Replacements in a minibinder against a DUF2258 protein

The target, a DUF2258 domain-containing protein from the TACK group: MPYELSSGLVIAGAYADKIRRTLFAQAKSINVSTDEVVRASAELNVVLYEILVNRLKIDKGDAVRIRIEYNVNDGKIEWLYGTLKIEAFKRINDEEVGKIVREIIAKAEELIKERLGR

The starting design, an 88-residue minibinder: EEEEELDEDEELLEEFFELMFEEFEDDDDDNDEFFRELVEKFKRRGGINPPQMSDNQLVFYRNYLLDILLLELYEQRRGREEEEREQQ

Predicted structure:
């Protein structure tokens, strides 16, 4: 039965660090050397870079969730790349959000009165 | 003026490796040499002073460089161990 690594929902700029830290945390309960954890996380992160950065053009402020399964054989981590699942979420442009925020807060009291039927 | 204040990226690299070495039990000089070689190569390839990049590009580039260097150093380590066994 394979193990599963899940990043959870993470800001895209931090995906590589989250992968490393999550694998290190799991390795405490698995008979795998620290050297192998370093190697395996680096291997996966290089593959993720090609997907997320080179092909998807993800922005550091976006969000991702990454899940992949792996086997451990003779102390080596073997990624099951066919199980890799990625969810990617685009951040709404900050200037667009800020413009709307400023517009609405400038009339917040008037807006509330309107909603309450005054 | 090489007494550069440890910037955020250099500190991030050191924090990453401090976590790893805490798990190592910290009783192997080879790990210290590995860490120093990694930091030196990271600096040499522009990890601290990269060519012109946006902040977005820089975040991903530094992590990519770190991961590529880790793979390279691990492969070099395996190659030396195999050569030593064959030369016995």
């Amino acid at each position: 039965m394979p193990y599963e690594l899940s990043s959870g929902l993470v800001i895209a700029g931090a995906y590589a660090d989250k992968i490393r830290r999550t694998l290190f945390a799991q390795a405490k309960s698995i008979n795998v050397s620290t050297d192998e954890v370093v190697r395996a996380s680096a291997e996966l992160n290089v593959v993720l870079y090609e997907i997320l950065v080179n092909r998807l053009k993800i922005d550091k402020g976006d969000a991702v969730r990454i899940r992949i399964e792996y086997n451990v054989n003779d102390g080596k981590i073997e990624w099951l790349y066919g199980t890799l699942k990625i969810e990617a979420f685009k951040r709404i442009n900050d200037e667009e959000v800020g413009k709307i925020v400023r517009e609405i807060i400038a009339k917040a009291e008037e807006l509330i009165k309107e909603r309450l039927g005054r | 003026e090489e007494e550069e204040e440890l910037d955020e990226d250099e500190e991030l690299l050191e924090e990453f490796f401090e976590l790893m070495f805490e798990e190592f039990e910290d009783d192997d000089d080879d790990n210290d040499e590995f860490f120093r070689e990694l930091v030196e190569k990271f600096k040499r390839r522009g990890g601290i002073n990269p060519p012109q990049m946006s902040d977005n590009q820089l975040v991903f580039y530094r992590n990519y460089l770190l991961d590529i260097l880790l793979l390279e150093l691990y492969e070099q380590r395996r190659g030396r161990e195999e050569e030593e066994r064959e030369q016995q």

The site is mostly helical. The binder's third helix runs from a pocket around target Tyr15, Tyr49 and Ile58, past target Arg20, to target Asp35. Its first helix lies against target Arg21, Phe24 and Thr34. Residues below belong to the binder unless marked as the target's, and the reference is the best design so far. All structures and binding changes are computer predictions, not measurements.

1. Does the candidate with Phe60→Ser and Asn63→Asp outperform the starting design at binding? No, it is predicted to do far worse, and it cannot be placed reliably on the target. Phe60 fills the pocket lined by target Tyr15, Tyr49, Val53 and Ile58, while Asn63 hydrogen-bonds to target Arg20. Serine probably leaves the pocket empty, though either replacement could contribute.

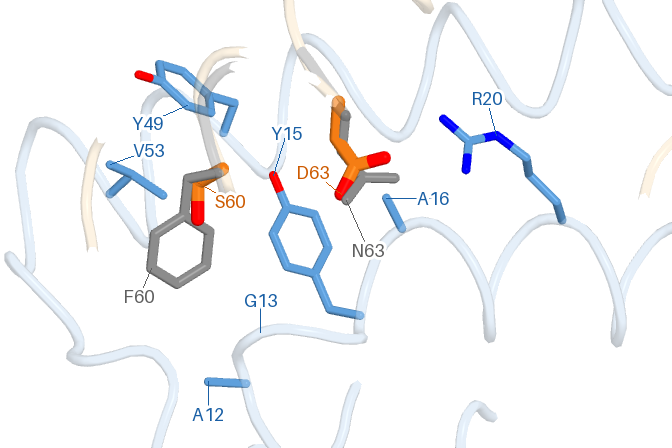
Phe60→Ser and Asn63→Asp near target Tyr15, Arg20 and Tyr49, with old side chains gray, new ones orange and target residues blue. Each close-up shows one of several predicted models, with close polar atoms joined by dashes; the text counts only contacts that most of the models share.

2. Are Asn56→Glu and Phe60→Tyr expected to increase affinity? No, a large decrease is expected, with no dependable bound structure. In the reference, Asn56 hydrogen-bonds to the backbone of target Lys60. Glutamate may fit poorly there, and tyrosine's added hydroxyl may crowd the pocket.

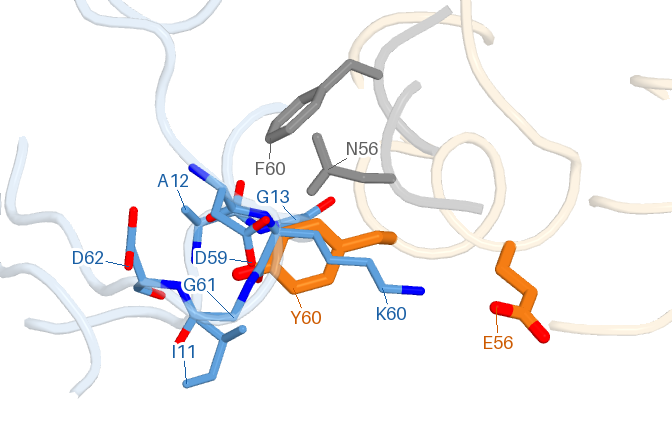
Phe60→Tyr and Asn56→Glu laid onto the earlier design's pose, near target Ala12, Gly13, Asp59 and Lys60.

3. How do Asp55→Arg and Leu71→Gln affect the binder? It is predicted to fall far below the reference, and its position becomes uncertain. Asp55 only grazes target Lys60, whereas Leu71 rests against target Arg39, Ala42 and Glu43. A polar amide probably suits the carbon-rich parts of those residues less well than leucine, though the new arginine might also repel the lysine.

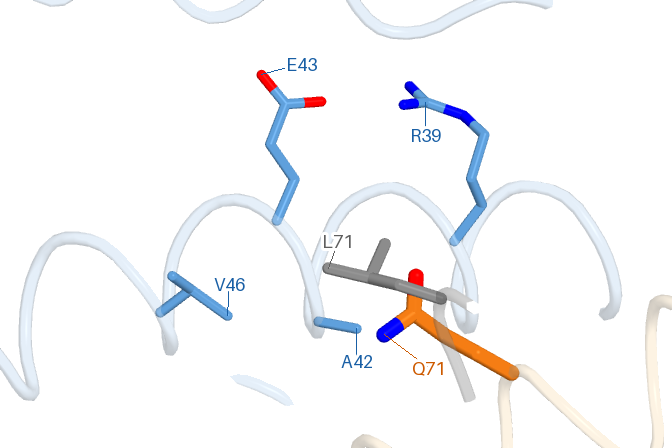
Leu71→Gln beside target Arg39, Ala42, Glu43 and Val46.

4. Would Phe24→Tyr and Arg85→Ala tighten or loosen the grip on the target? Tighten it, by prediction, and both are carried forward. Tyr24 keeps the ring's contact with target Thr34 and adds hydrogen bonds to the backbone and side chain of target Asp35. Its hydroxyl plausibly explains the gain, since position 85 has no steady contact before or after, but neither replacement is tested alone. Glu15 also comes near the like-charged target Asp17.

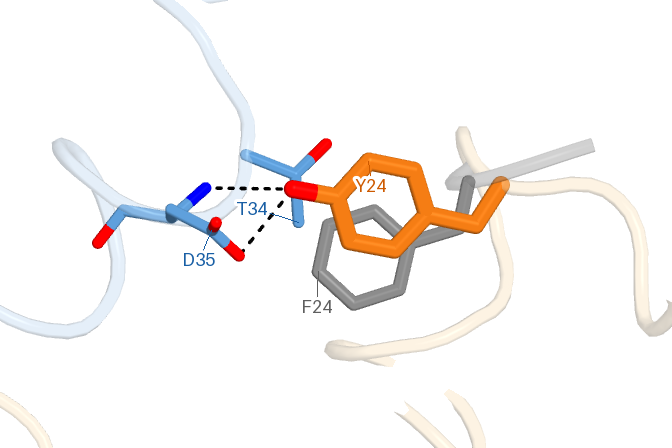
Phe24→Tyr beside target Thr34 and Asp35.

5. Do Phe21→Val, Asp32→Lys and Gly46→Met impair binding? No, predicted binding improves, and this candidate becomes the reference. None of these positions steadily touches the target in either design. Elsewhere, Asp67 gains a hydrogen bond to target Asn45, while Tyr74 loses one to target Asp35 and its contact with target Val38. The contacts do not clearly explain the gain.

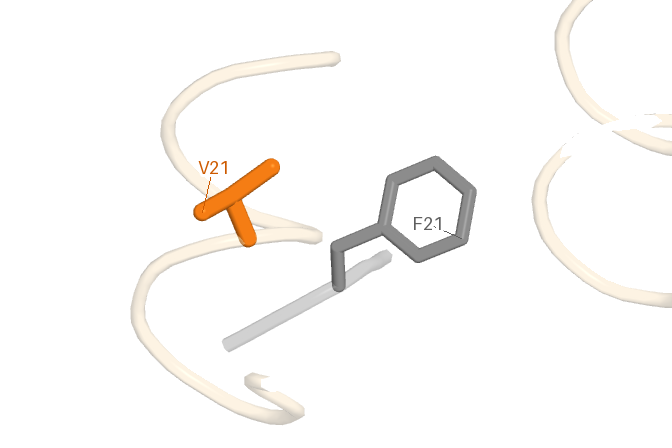
Phe21→Val, with no target residue close enough to draw.

6. Is binding gained or reduced with Phe60→Tyr, Asp67→Glu and Leu71→Tyr? Sharply reduced in the prediction, which yields no trustworthy complex. All three enlarge side chains already seated on the target. Glutamate keeps the charge of Asp67, but its extra length may disturb the salt bridge to target Arg20 and the hydrogen bond to target Asn45. The tyrosines may crowd the pocket and the surface around target Ala42.

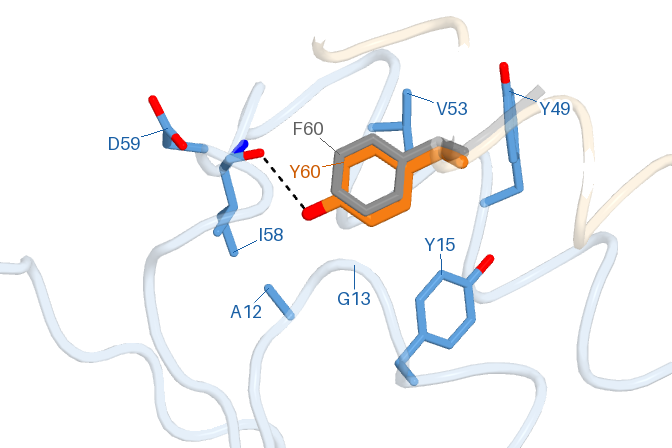
Phe60→Tyr among target Tyr15, Tyr49, Val53 and Ile58.

7. Does the candidate with Val59→Asp and Tyr61→Phe outperform the reference? No, its computed binding is far poorer and its placement unclear. Val59 lies against target Gly13 and Lys60, where a carboxylate may be costly to shield from water. Tyr61 only brushes target Tyr49, but losing its hydroxyl could matter too.

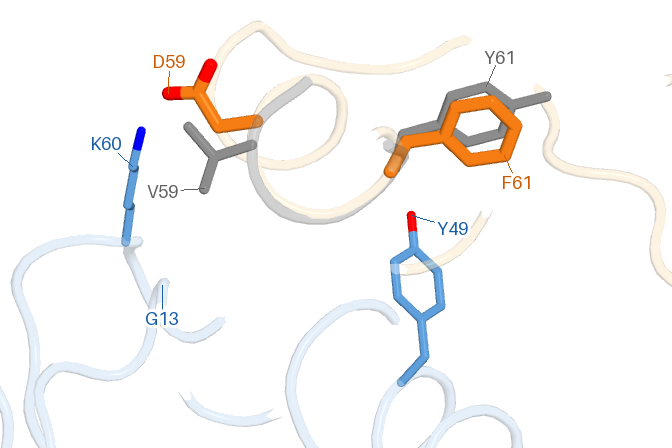
Val59→Asp and Tyr61→Phe near target Gly13, Tyr49 and Lys60.

8. Are Asn56→Asp and Leu70→Ala expected to increase affinity? Yes, an increase is expected, and both join the reference. Position 56 trades its hydrogen bond to the backbone of target Lys60 for a salt bridge with that lysine, a plausible source of the gain. Ala70 keeps little of leucine's contact with target Val38 and Ala42, yet may give neighbours room: Phe16 now reaches target Val38, Met20 target Thr34, and Tyr24 target Lys28. Meanwhile, Glu23 leaves target Phe24, and Arg77 loses its salt bridge to target Asp35. The credit cannot be divided between the two replacements.

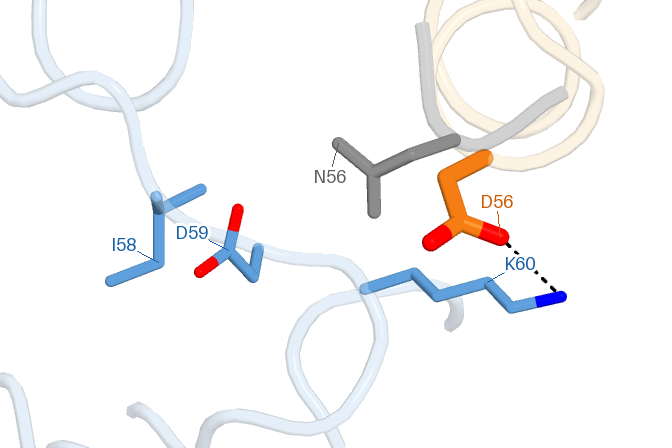
Asn56→Asp beside target Ile58, Asp59 and Lys60.

9. How does the binder fare with Met20→Ile, Tyr61→Ile and Asn63→Asp? It is predicted to underperform the reference badly, without settling convincingly on the target. Branched isoleucine may not reproduce the fit of Met20 against target Thr34 and Val38. Aspartate at 63 could in principle pair with target Arg20, but lacks asparagine's hydrogen-bond donor. With the Tyr61 ring also gone, the cause remains open.

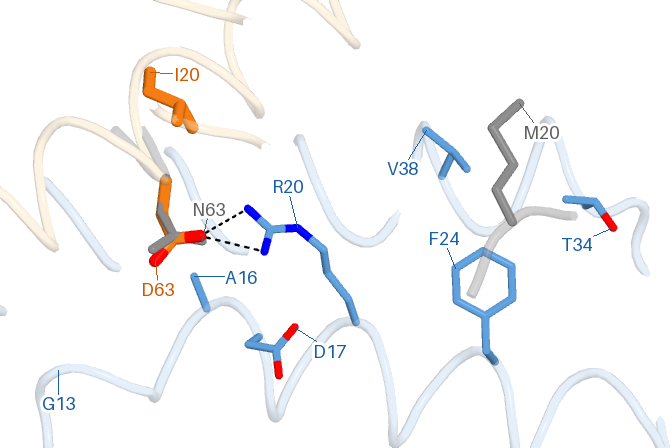
Asn63→Asp and Met20→Ile near target Ala16, Asp17, Arg20, Thr34 and Val38.

10. Would Asn31→His and Tyr61→Gln tighten or loosen the grip? Loosen it greatly, as modelled. Position 31 switches its contact from target Thr34 to target Asp35, position 61 still only skims target Tyr49, and Asn63 loses a backbone hydrogen bond with target Arg20. These modest changes do not readily account for so large a drop.

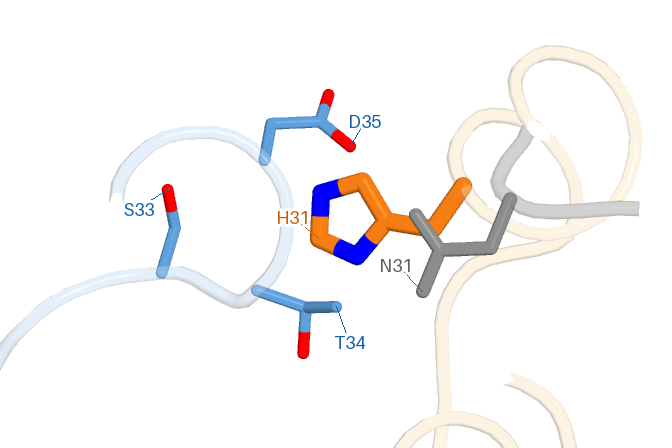
Asn31→His beside target Ser33, Thr34 and Asp35.

11. Do Lys32→Arg, Pro51→Ser and Phe60→Leu impair binding? Yes, predicted binding is severely impaired, and no reliable arrangement emerges. Of the three original residues, only Phe60 steadily contacts the target. Leucine is hydrophobic but probably cannot fill the pocket as a flat ring does. Removing the proline could also loosen a binder loop.

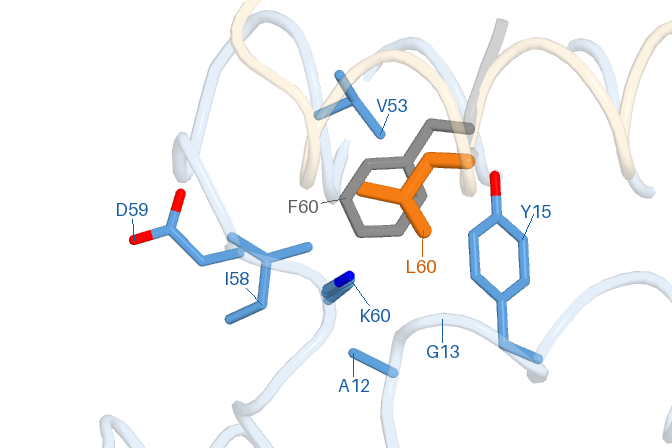
Phe60→Leu among target Tyr15, Val53, Ile58 and Lys60.

12. Is binding gained or reduced with Phe35→Met and Tyr61→Phe? Much reduced, by prediction. Position 35 still has no steady contact, and position 61 stays at the fringe of target Tyr49. Phe16 loses contact with target Arg20 and Val38, although Arg77 regains its salt bridge and Glu15 moves away from target Asp17. The replaced residues may help position the binder's own helices.

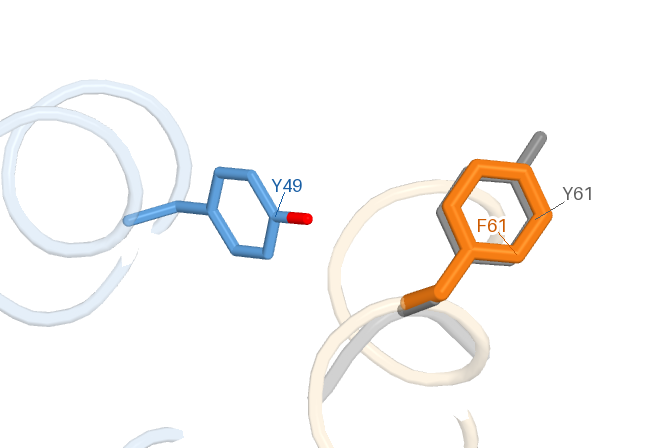
Tyr61→Phe beside target Tyr49.

13. Does the candidate with Glu2→Ile and Glu25→Ala outperform the reference? No, its modelled binding is far worse. Neither position holds a target contact before or after, yet the binder shifts. Phe16 parts from target Arg20 and Val38, and Glu15 from target Asp17. The contacts do not reveal why it moves.

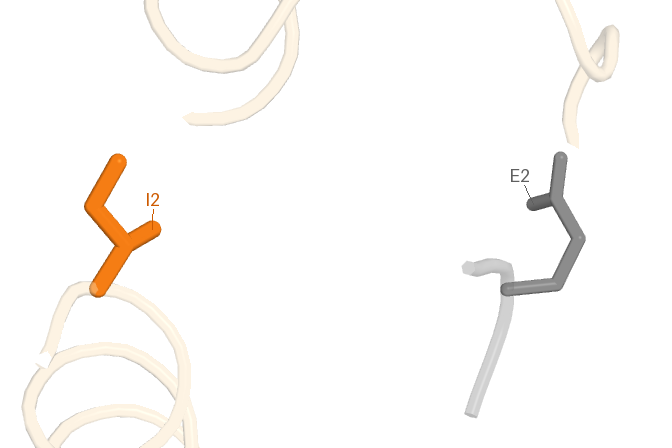
Glu2→Ile, with the old binder laid onto the new pose and no target residue close enough to draw.

14. Are Val59→Leu, Phe60→Ile and Leu71→Glu expected to increase affinity? No, a steep decrease is expected, and the bound position is unresolved. Leucine adds bulk against target Gly13, isoleucine removes the ring from the pocket, and glutamate brings negative charge toward target Glu43. Any of these could hurt.

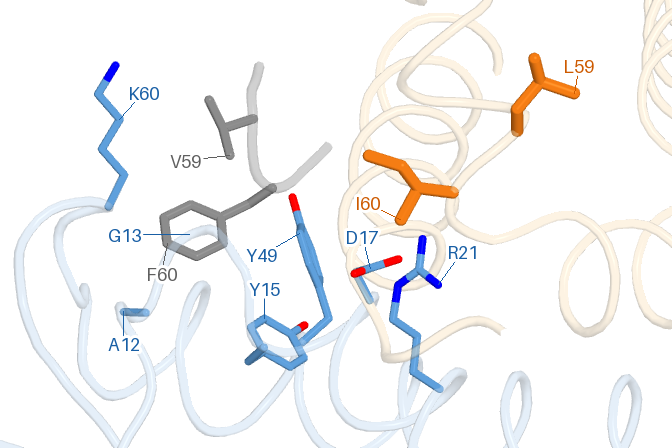
Phe60→Ile and Val59→Leu laid onto the earlier design's pose, near target Gly13, Tyr15, Tyr49 and Lys60.

15. How do Val59→Asp and Leu66→Ile affect the binder? It is predicted to trail the reference by a wide margin. Position 59 exchanges contact with target Gly13 for a salt bridge to target Lys60, while position 66 still hardly meets target Arg20. Glu23 gains contact with target Phe24 and a salt bridge to target Lys28, but Tyr24 leaves that lysine and Tyr74 leaves target Asp35. The new charge pairs apparently do not make up for the lost packing.

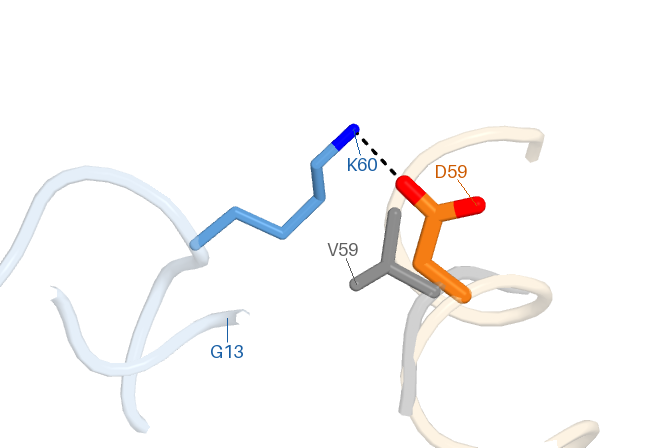
Val59→Asp beside target Gly13 and Lys60.

16. Would Glu18→Asp and Tyr64→Met tighten or loosen the grip? Loosen it markedly in the prediction, leaving no credible docking. Glu18 forms a salt bridge with target Arg21 that the shorter aspartate may struggle to keep. Tyr64 covers target Val46 and Tyr49, where methionine would offer a narrower surface. Either loss could be responsible.

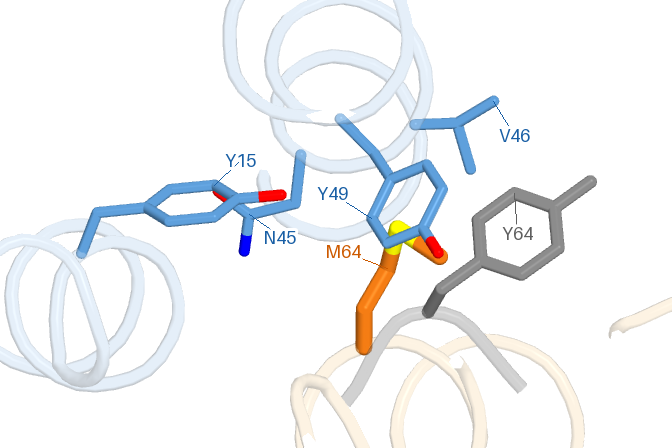
Tyr64→Met near target Tyr15, Asn45, Val46 and Tyr49.

The best design overall is candidate 8, which carries Phe21→Val, Phe24→Tyr, Asp32→Lys, Gly46→Met, Asn56→Asp, Leu70→Ala and Arg85→Ala. It is predicted to bind far better than the starting design, and its interface is modelled with confidence.

Its sequence: EEEEELDEDEELLEEFFELMVEEYEDDDDDNKEFFRELVEKFKRRMGINPPQMSDDQLVFYRNYLLDILALELYEQRRGREEEEAEQQ

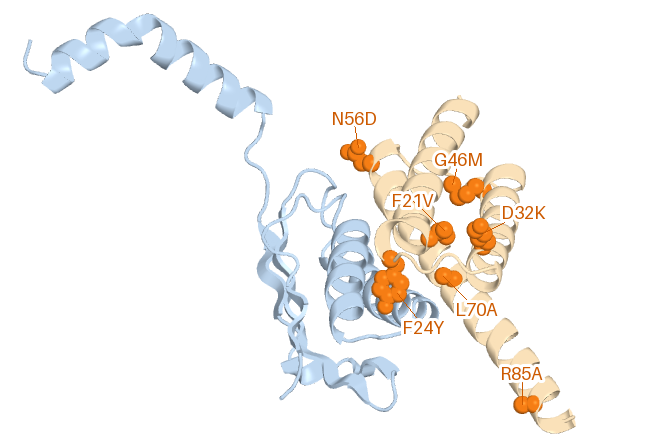
The final complex, with the target pale blue, the binder pale orange and side chains that differ from the start as orange spheres.

What does this target want from a binder? Because every candidate combines replacements, the preferences at single positions are inferences. Along the third helix, the predictions favor phenylalanine at 60 for the pocket, a compact nonpolar valine at 59 against target Gly13, an aromatic ring at 64 over target Val46 and Tyr49, and leucine at 71 against target Ala42. Asn63 and Asp67 supply polar partners for target Arg20. Aspartate at 56, paired with target Lys60, is favored together with a small residue at 70.

On the first helix, the predictions favor nonpolar packing by Phe16, Leu19 and Met20, a glutamate at 18 that reaches target Arg21, and tyrosine at 24. That tyrosine can both pack and hydrogen-bond, in the final design to the backbone of target Val32.

The predictions discourage shrinking Phe60 or adding a hydroxyl to it, putting polar or bulkier side chains at 71, and placing aspartate at 59 or 63. They also favor caution where contact is slight or absent: every candidate that replaces Tyr61 fares far worse, as does the one that removes Glu2 and Glu25.